User: How can a small protein grip a mostly helical surface where leucines and isoleucines lie among charged side chains? It has to cover the greasy patches without stranding the charges away from water. My target is an archaeal transcriptional regulator, possibly a single domain of it, and the binder is a 91-residue minibinder.

Target: MNRTNQSTIIKEAINSYLDKGVTDKQDIYTKVVDELGVPRPTVRRVARDLRTELLQKIQILQSDMPKATVATTEEDE

Starting binder: SLKKEIVEALKKFFSEEQAETIGMILYVTVLKAGGEKKVKSFLSKLRKLVKEGYASKFEALQEIFKAAGLPVPKSPEEAEEILKSLLYDIL

This is the structural model for those sequences.
Amino acid sequence: MNRTNQSTIIKEAINSYLDKGVTDKQDIYTKVVDELGVPRPTVRRVARDLRTELLQKIQILQSDMPKATVATTEEDE
Amino acid sequence: SLKKEIVEALKKFFSEEQAETIGMILYVTVLKAGGEKKVKSFLSKLRKLVKEGYASKFEALQEIFKAAGLPVPKSPEEAEEILKSLLYDIL
Repeated sequence: MNRTNQSTIIKEAINSYLDKGVTDKQDIYTKVVDELGVPRPTVRRVARDLRTELLQKIQILQSDMPKATVATTEEDE
Repeated sequence: SLKKEIVEALKKFFSEEQAETIGMILYVTVLKAGGEKKVKSFLSKLRKLVKEGYASKFEALQEIFKAAGLPVPKSPEEAEEILKSLLYDIL
């Protein structure tokens, strides 16, 4: 689907600018808009989705710091 | 690249997925704070930590935050909160 393909292309562009050391997220959004010709609101929405994905990966940090119990396994992730 | 070297060092402490995510966050954060000079200093400290050995993964995490110039977390939950805040700032 074009929307799914567009989201992937935008995520790749965002990641590319992060890898290059562009540290200001508004600057990243502007560069992605300029490079791909996509609306800025679309870039912002995709960046939010990417952030959500990465937050989930950070969340597994707690399960990787072993406790004697894993009693709090009721988190909906 | 310096980001990739940081991620590789972090793989000694974390899963590949965690090392990639934490590595990106810390790379951009340290670069924002002090440029490549600070990133190279951070990487040097990470490599030293890899060699020294640790009592726990959490103690290693605390030393990593300290090396990055970040507040040293008192719990894994605090570490996660700090990383989330940093991620929001960069993305």

Expert: The binder mainly uses its second and fifth helices, which meet a nonpolar stretch around target L54, L55 and I58. Binder K3 and K57 form salt bridges with target D19 and D64, respectively. Every structure and every effect on binding here is a computational prediction, not a measurement. Each trial alters the template, meaning the best design so far.

User: What does L91→M do at the binder's C-terminus?

Expert: L91→M ranks higher and becomes the template. The leucine lies against target L50 and R51, with its backbone hydrogen-bonded to target Y29 and R51. Methionine keeps all of this and also reaches target L54, so its longer, more flexible chain probably fits this nonpolar patch better.

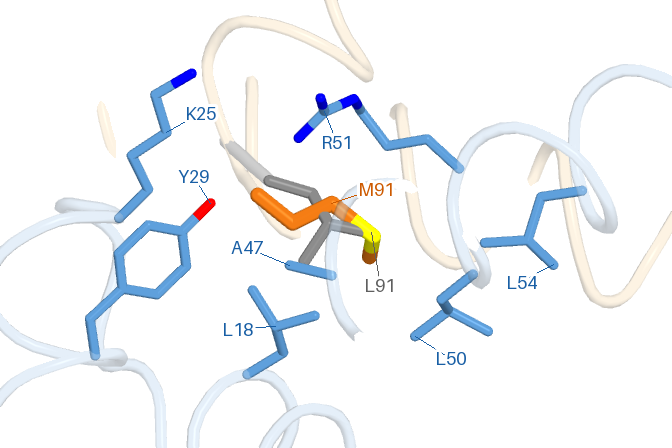
L91→M near target Y29, L50, R51 and L54, with the old side chain gray, the new one orange and target residues blue. Throughout, dashed lines are the polar contacts of just the one model drawn; some don't hold up in repeat predictions, and the text doesn't count them.

User: How about T21→W in the second helix?

Expert: T21→W is predicted to be deleterious. Threonine sits against target L54 and I58, and tryptophan extends to target K57 and L61 as well. Touching more surface need not mean fitting better: the bulky ring may disturb how the helices sit together.

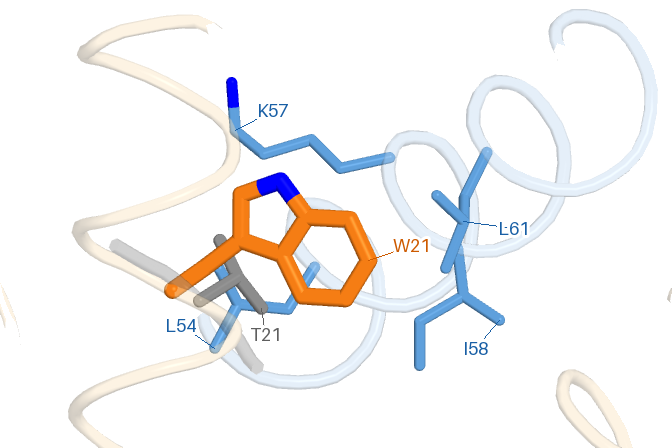
T21→W beside target L54, K57, I58 and L61.

User: And L83→V in the fifth helix?

Expert: L83→V is predicted to be neutral, so the template keeps leucine. Both side chains touch target I58, which suggests that a smaller hydrocarbon suffices, although some binder contacts with target M65 disappear elsewhere.

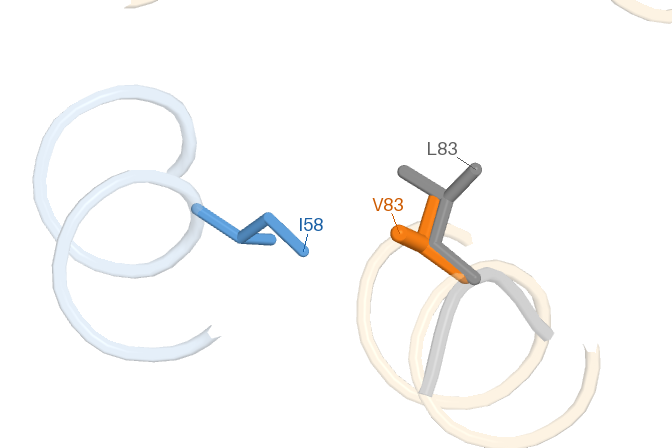
L83→V next to target I58.

User: What happens with S56→I, in a binder loop?

Expert: S56→I ranks about level with the template and is not kept. Serine only grazes target V70, and isoleucine finds no lasting partner. Added hydrophobic surface presumably offers little when it has nothing to cover.

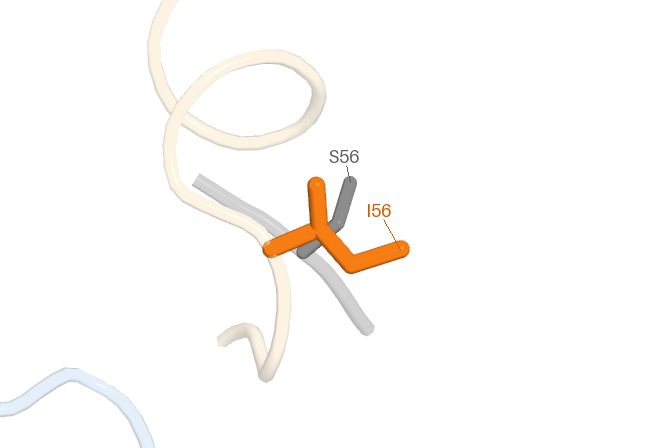
S56→I with the old binder overlaid on the new pose and no target residue near enough to draw.

User: Does Q18→E change anything?

Expert: Q18→E is predicted to be neutral and is set aside. This second-helix glutamine rests on target I60 and hydrogen-bonds to target D64. Glutamate keeps the packing but, lacking the amide donor, loses the bond. A salt bridge from binder K57 to target D64 appears and may compensate.

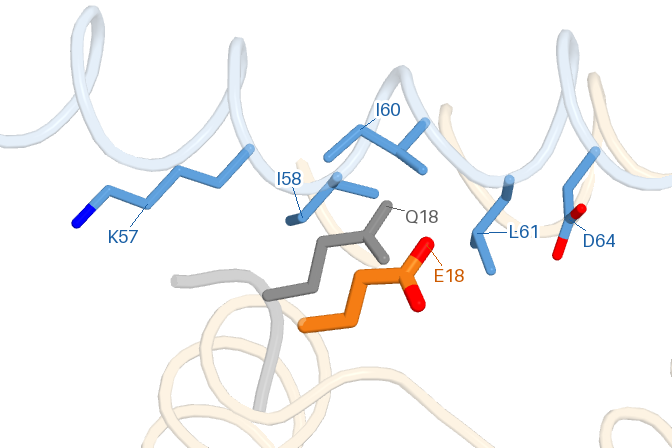
Q18→E with target K57, I60, L61 and D64.

User: What about L31→H, further along that helix?

Expert: With L31→H, the design is expected to be a weaker binder. Leucine covers G21 and T23 in a target loop, and histidine touches the same residues, so the contacts alone do not explain the drop. A polar ring may suit this spot less than an aliphatic chain does.

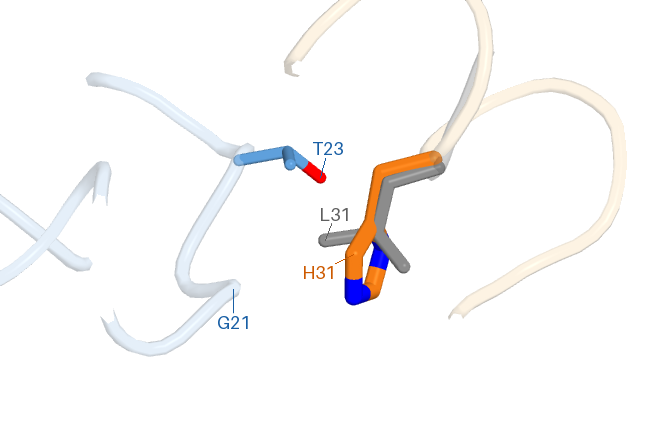
L31→H against target G21 and T23.

User: How does T21→F fare?

Expert: T21→F ranks lower. Phenylalanine keeps target I58 and adds target K57 and L61, but gives up threonine's contact with target L54. Binder K3 also stops packing against target D19. Since both aromatic replacements lose ground, the likely issue is too much bulk at this position.

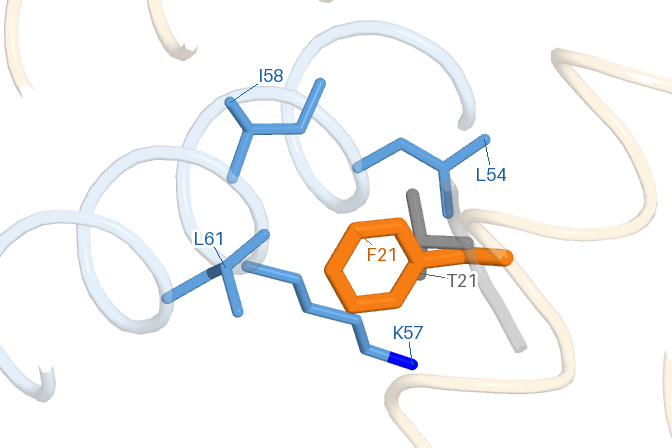
T21→F among target L54, K57, I58 and L61.

User: And L31→N?

Expert: L31→N is predicted to be deleterious, so leucine stays. Asparagine only brushes target G21 and T23, where leucine makes steady contact. Together with the histidine trial, this suggests that the target loop prefers a nonpolar cover.

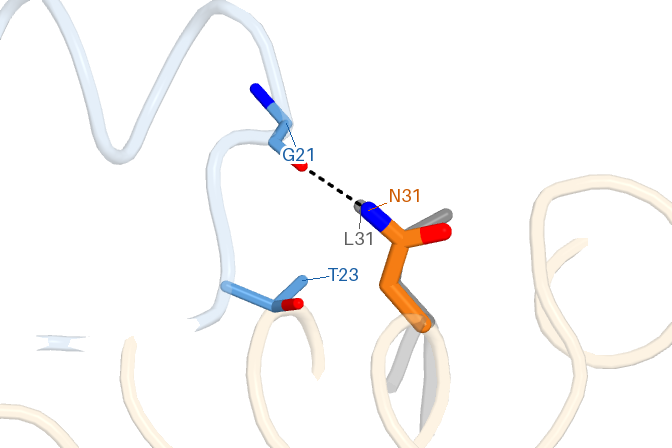
L31→N beside target G21 and T23.

User: What does M24→L do in the second helix?

Expert: M24→L leaves the ranking essentially unchanged and is not carried forward. Methionine skims target L18 and L54, whereas leucine settles against target L18. Elsewhere, binder F14 loses target M65. Exchanging these nonpolar side chains seems to redistribute packing without a net gain.

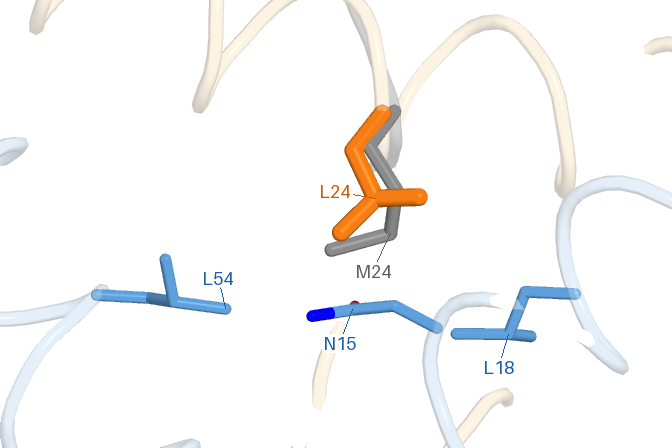
M24→L near target N15, L18 and L54.

User: What about E80→H in the fifth helix?

Expert: E80→H is predicted to be beneficial and joins L91→M in the template. Glutamate contacts target Q59, L61 and Q62, hydrogen-bonding to both the side chain and backbone of Q62. Histidine gives up those bonds and lies against target I58, Q59 and Q62. A largely uncharged ring may suit the border of this hydrophobic patch better than a carboxylate, which is costly to withdraw from water.

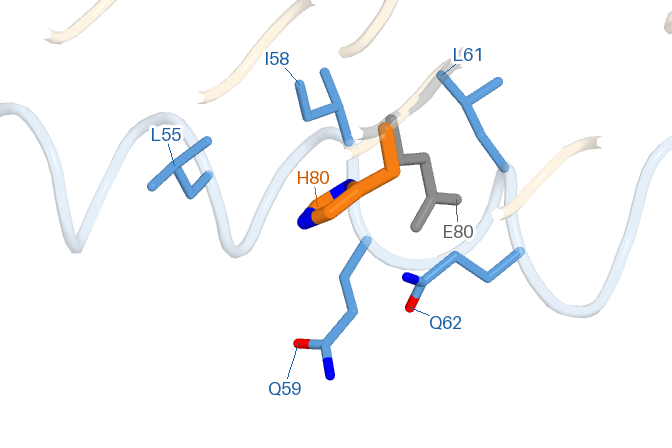
E80→H with target I58, Q59, L61 and Q62.

User: How does Y88→A compare with that template?

Expert: Y88→A ranks about the same, and tyrosine is retained. Alanine loses the ring's packing against target R51, but the hydrogen bond to target K25 survives because it comes from the binder's backbone. The ring apparently contributes little.

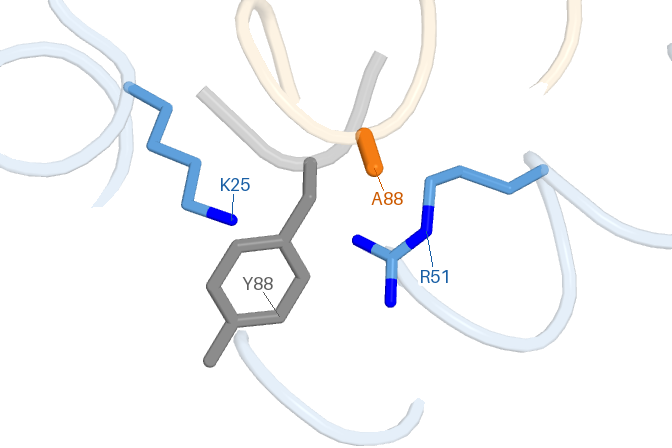
Y88→A beside target K25 and R51.

User: And F58→Y in the binder's fourth helix?

Expert: F58→Y is predicted to be neutral and is not adopted. Either ring lies against target M65, and the added hydroxyl finds no hydrogen-bond partner on the target, which may be why it makes no difference.

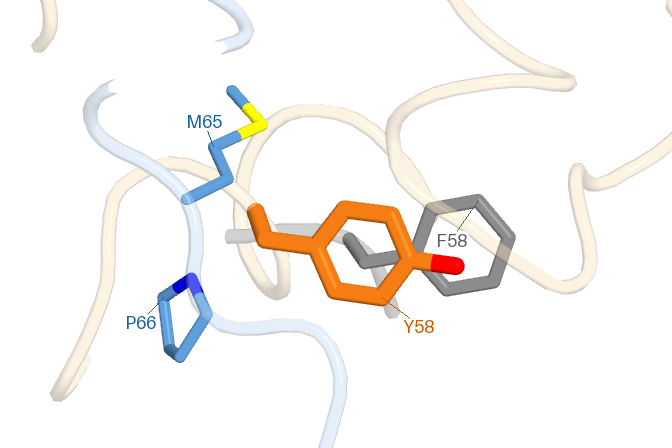
F58→Y near target M65 and P66.

User: What if M91→L restores the original terminal residue?

Expert: M91→L ranks lower, so methionine stays. Leucine keeps target L50 and R51 and picks up A47, but loses target L54 and the backbone hydrogen bond to R51. In both comparisons at this position only methionine reaches target L54, which supports the idea that its length and flexibility help.

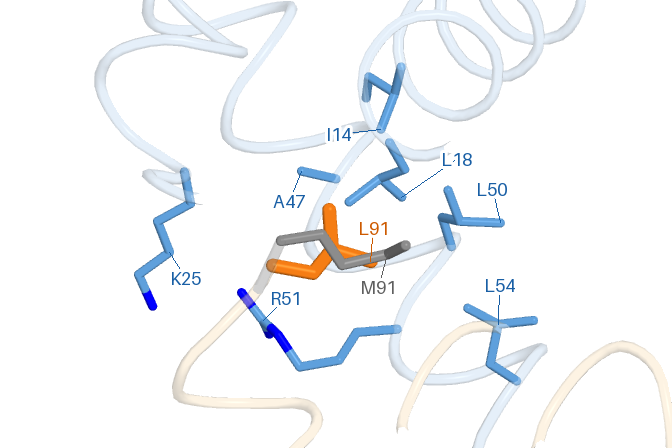
M91→L among target A47, L50, R51 and L54.

User: What does Y88→S do?

Expert: For Y88→S, binding is expected to be about unchanged, and the template stands. Like alanine, serine loses the packing against target R51 while preserving the backbone hydrogen bond to target K25. This fifth-helix position seems to work mostly through its main chain.

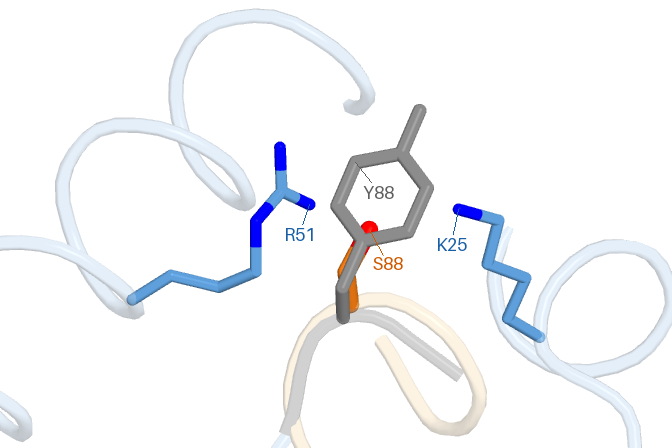
Y88→S next to target K25 and R51.

User: How about I25→N in the second helix?

Expert: I25→N is expected to give a much weaker binder and is discarded. Isoleucine makes only glancing contact with target I58 in the template, and asparagine has no steady target contact. That small change hardly explains so large a drop. One possibility is that isoleucine supports the binder's own hydrophobic packing just beneath the interface, where an amide would be poorly satisfied.

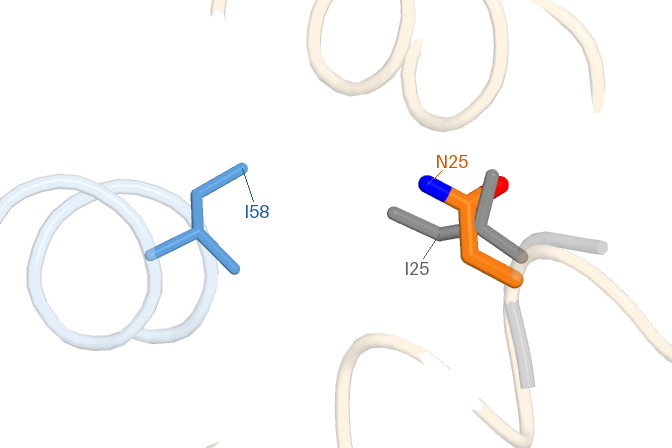
I25→N near target I58.

User: And P76→M in the fifth helix?

Expert: P76→M is predicted to be neutral, so proline remains. Proline touches target Q62 and M65, while methionine touches target L61 and M65, and binder F58 loses its contact with M65. This looks like an even exchange of packing.

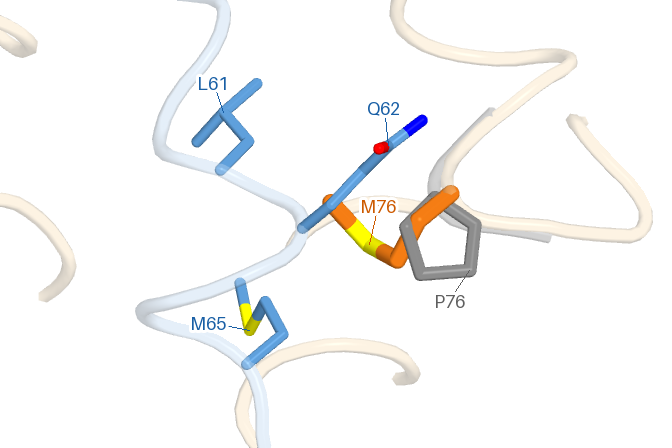
P76→M with target L61, Q62 and M65.

User: What happens with Y27→W in the second helix?

Expert: Y27→W ranks higher and enters the template. Tyrosine scarcely reaches target L18 and D19. Tryptophan hydrogen-bonds to the backbone of both and rests against target G21. Its indole NH probably satisfies carbonyls exposed where the target helix ends, while glycine leaves room for the broad ring. Elsewhere, binder M24 gains contact with target L18 and binder M91 loses target L54, so that particular contact appears dispensable here.

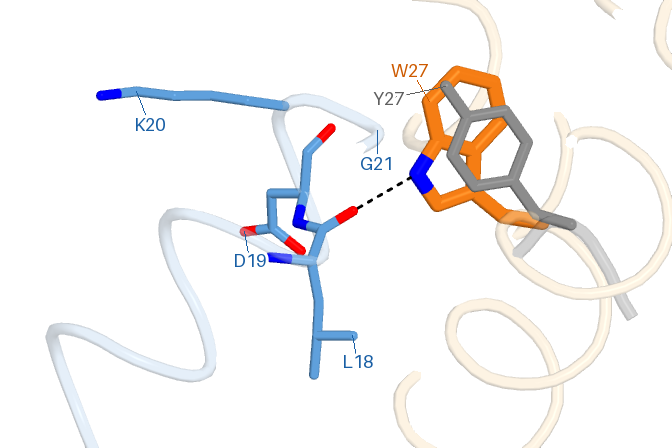
Y27→W beside target L18, D19, K20 and G21.

User: Which design is best overall?

Expert: The design carrying Y27→W/E80→H/L91→M is best. It ranks far higher than the starting binder, and its interface is predicted with confidence.

Final binder: SLKKEIVEALKKFFSEEQAETIGMILWVTVLKAGGEKKVKSFLSKLRKLVKEGYASKFEALQEIFKAAGLPVPKSPEEAHEILKSLLYDIM

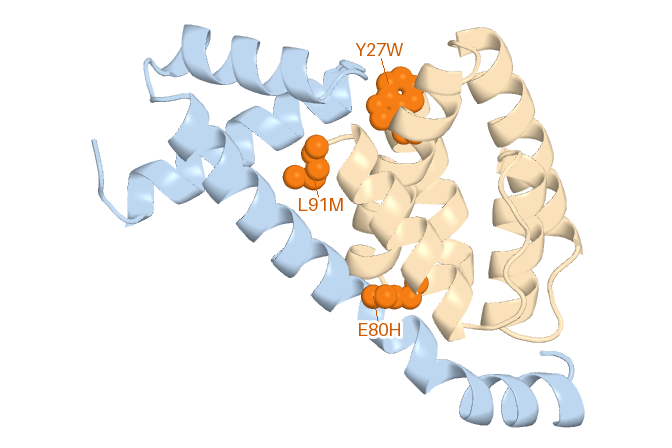
The final complex, with the target pale blue, the binder pale orange and the side chains from Y27→W/E80→H/L91→M as orange spheres.

User: So what does this target want from a binder?

Expert: The predictions favor nonpolar coverage of target L54, L55 and I58, supplied by binder T21, I22, L83, L87 and the side chain of K84. Beside that patch, they prefer histidine to glutamate at binder position 80. At position 91 they favor flexible methionine over leucine, lying among target L18, A47, L50 and R51 while its backbone bonds to target Y29 and R51.

Around target L18 to T23, they favor a large ring that can donate a hydrogen bond at binder position 27 and an aliphatic side chain at 31. Salt bridges from binder K3 and K57 to target D19 and D64 flank the modelled interface, though no trial tests them directly.

Binder positions 18, 24, 56, 58, 76, 83 and 88 tolerate the mutations tried without gaining from them. The changes to avoid, by these predictions, are bulky aromatics at binder position 21, polar replacements for leucine at 31 and, above all, exchanging the hydrophobic isoleucine at 25 for a polar residue such as asparagine.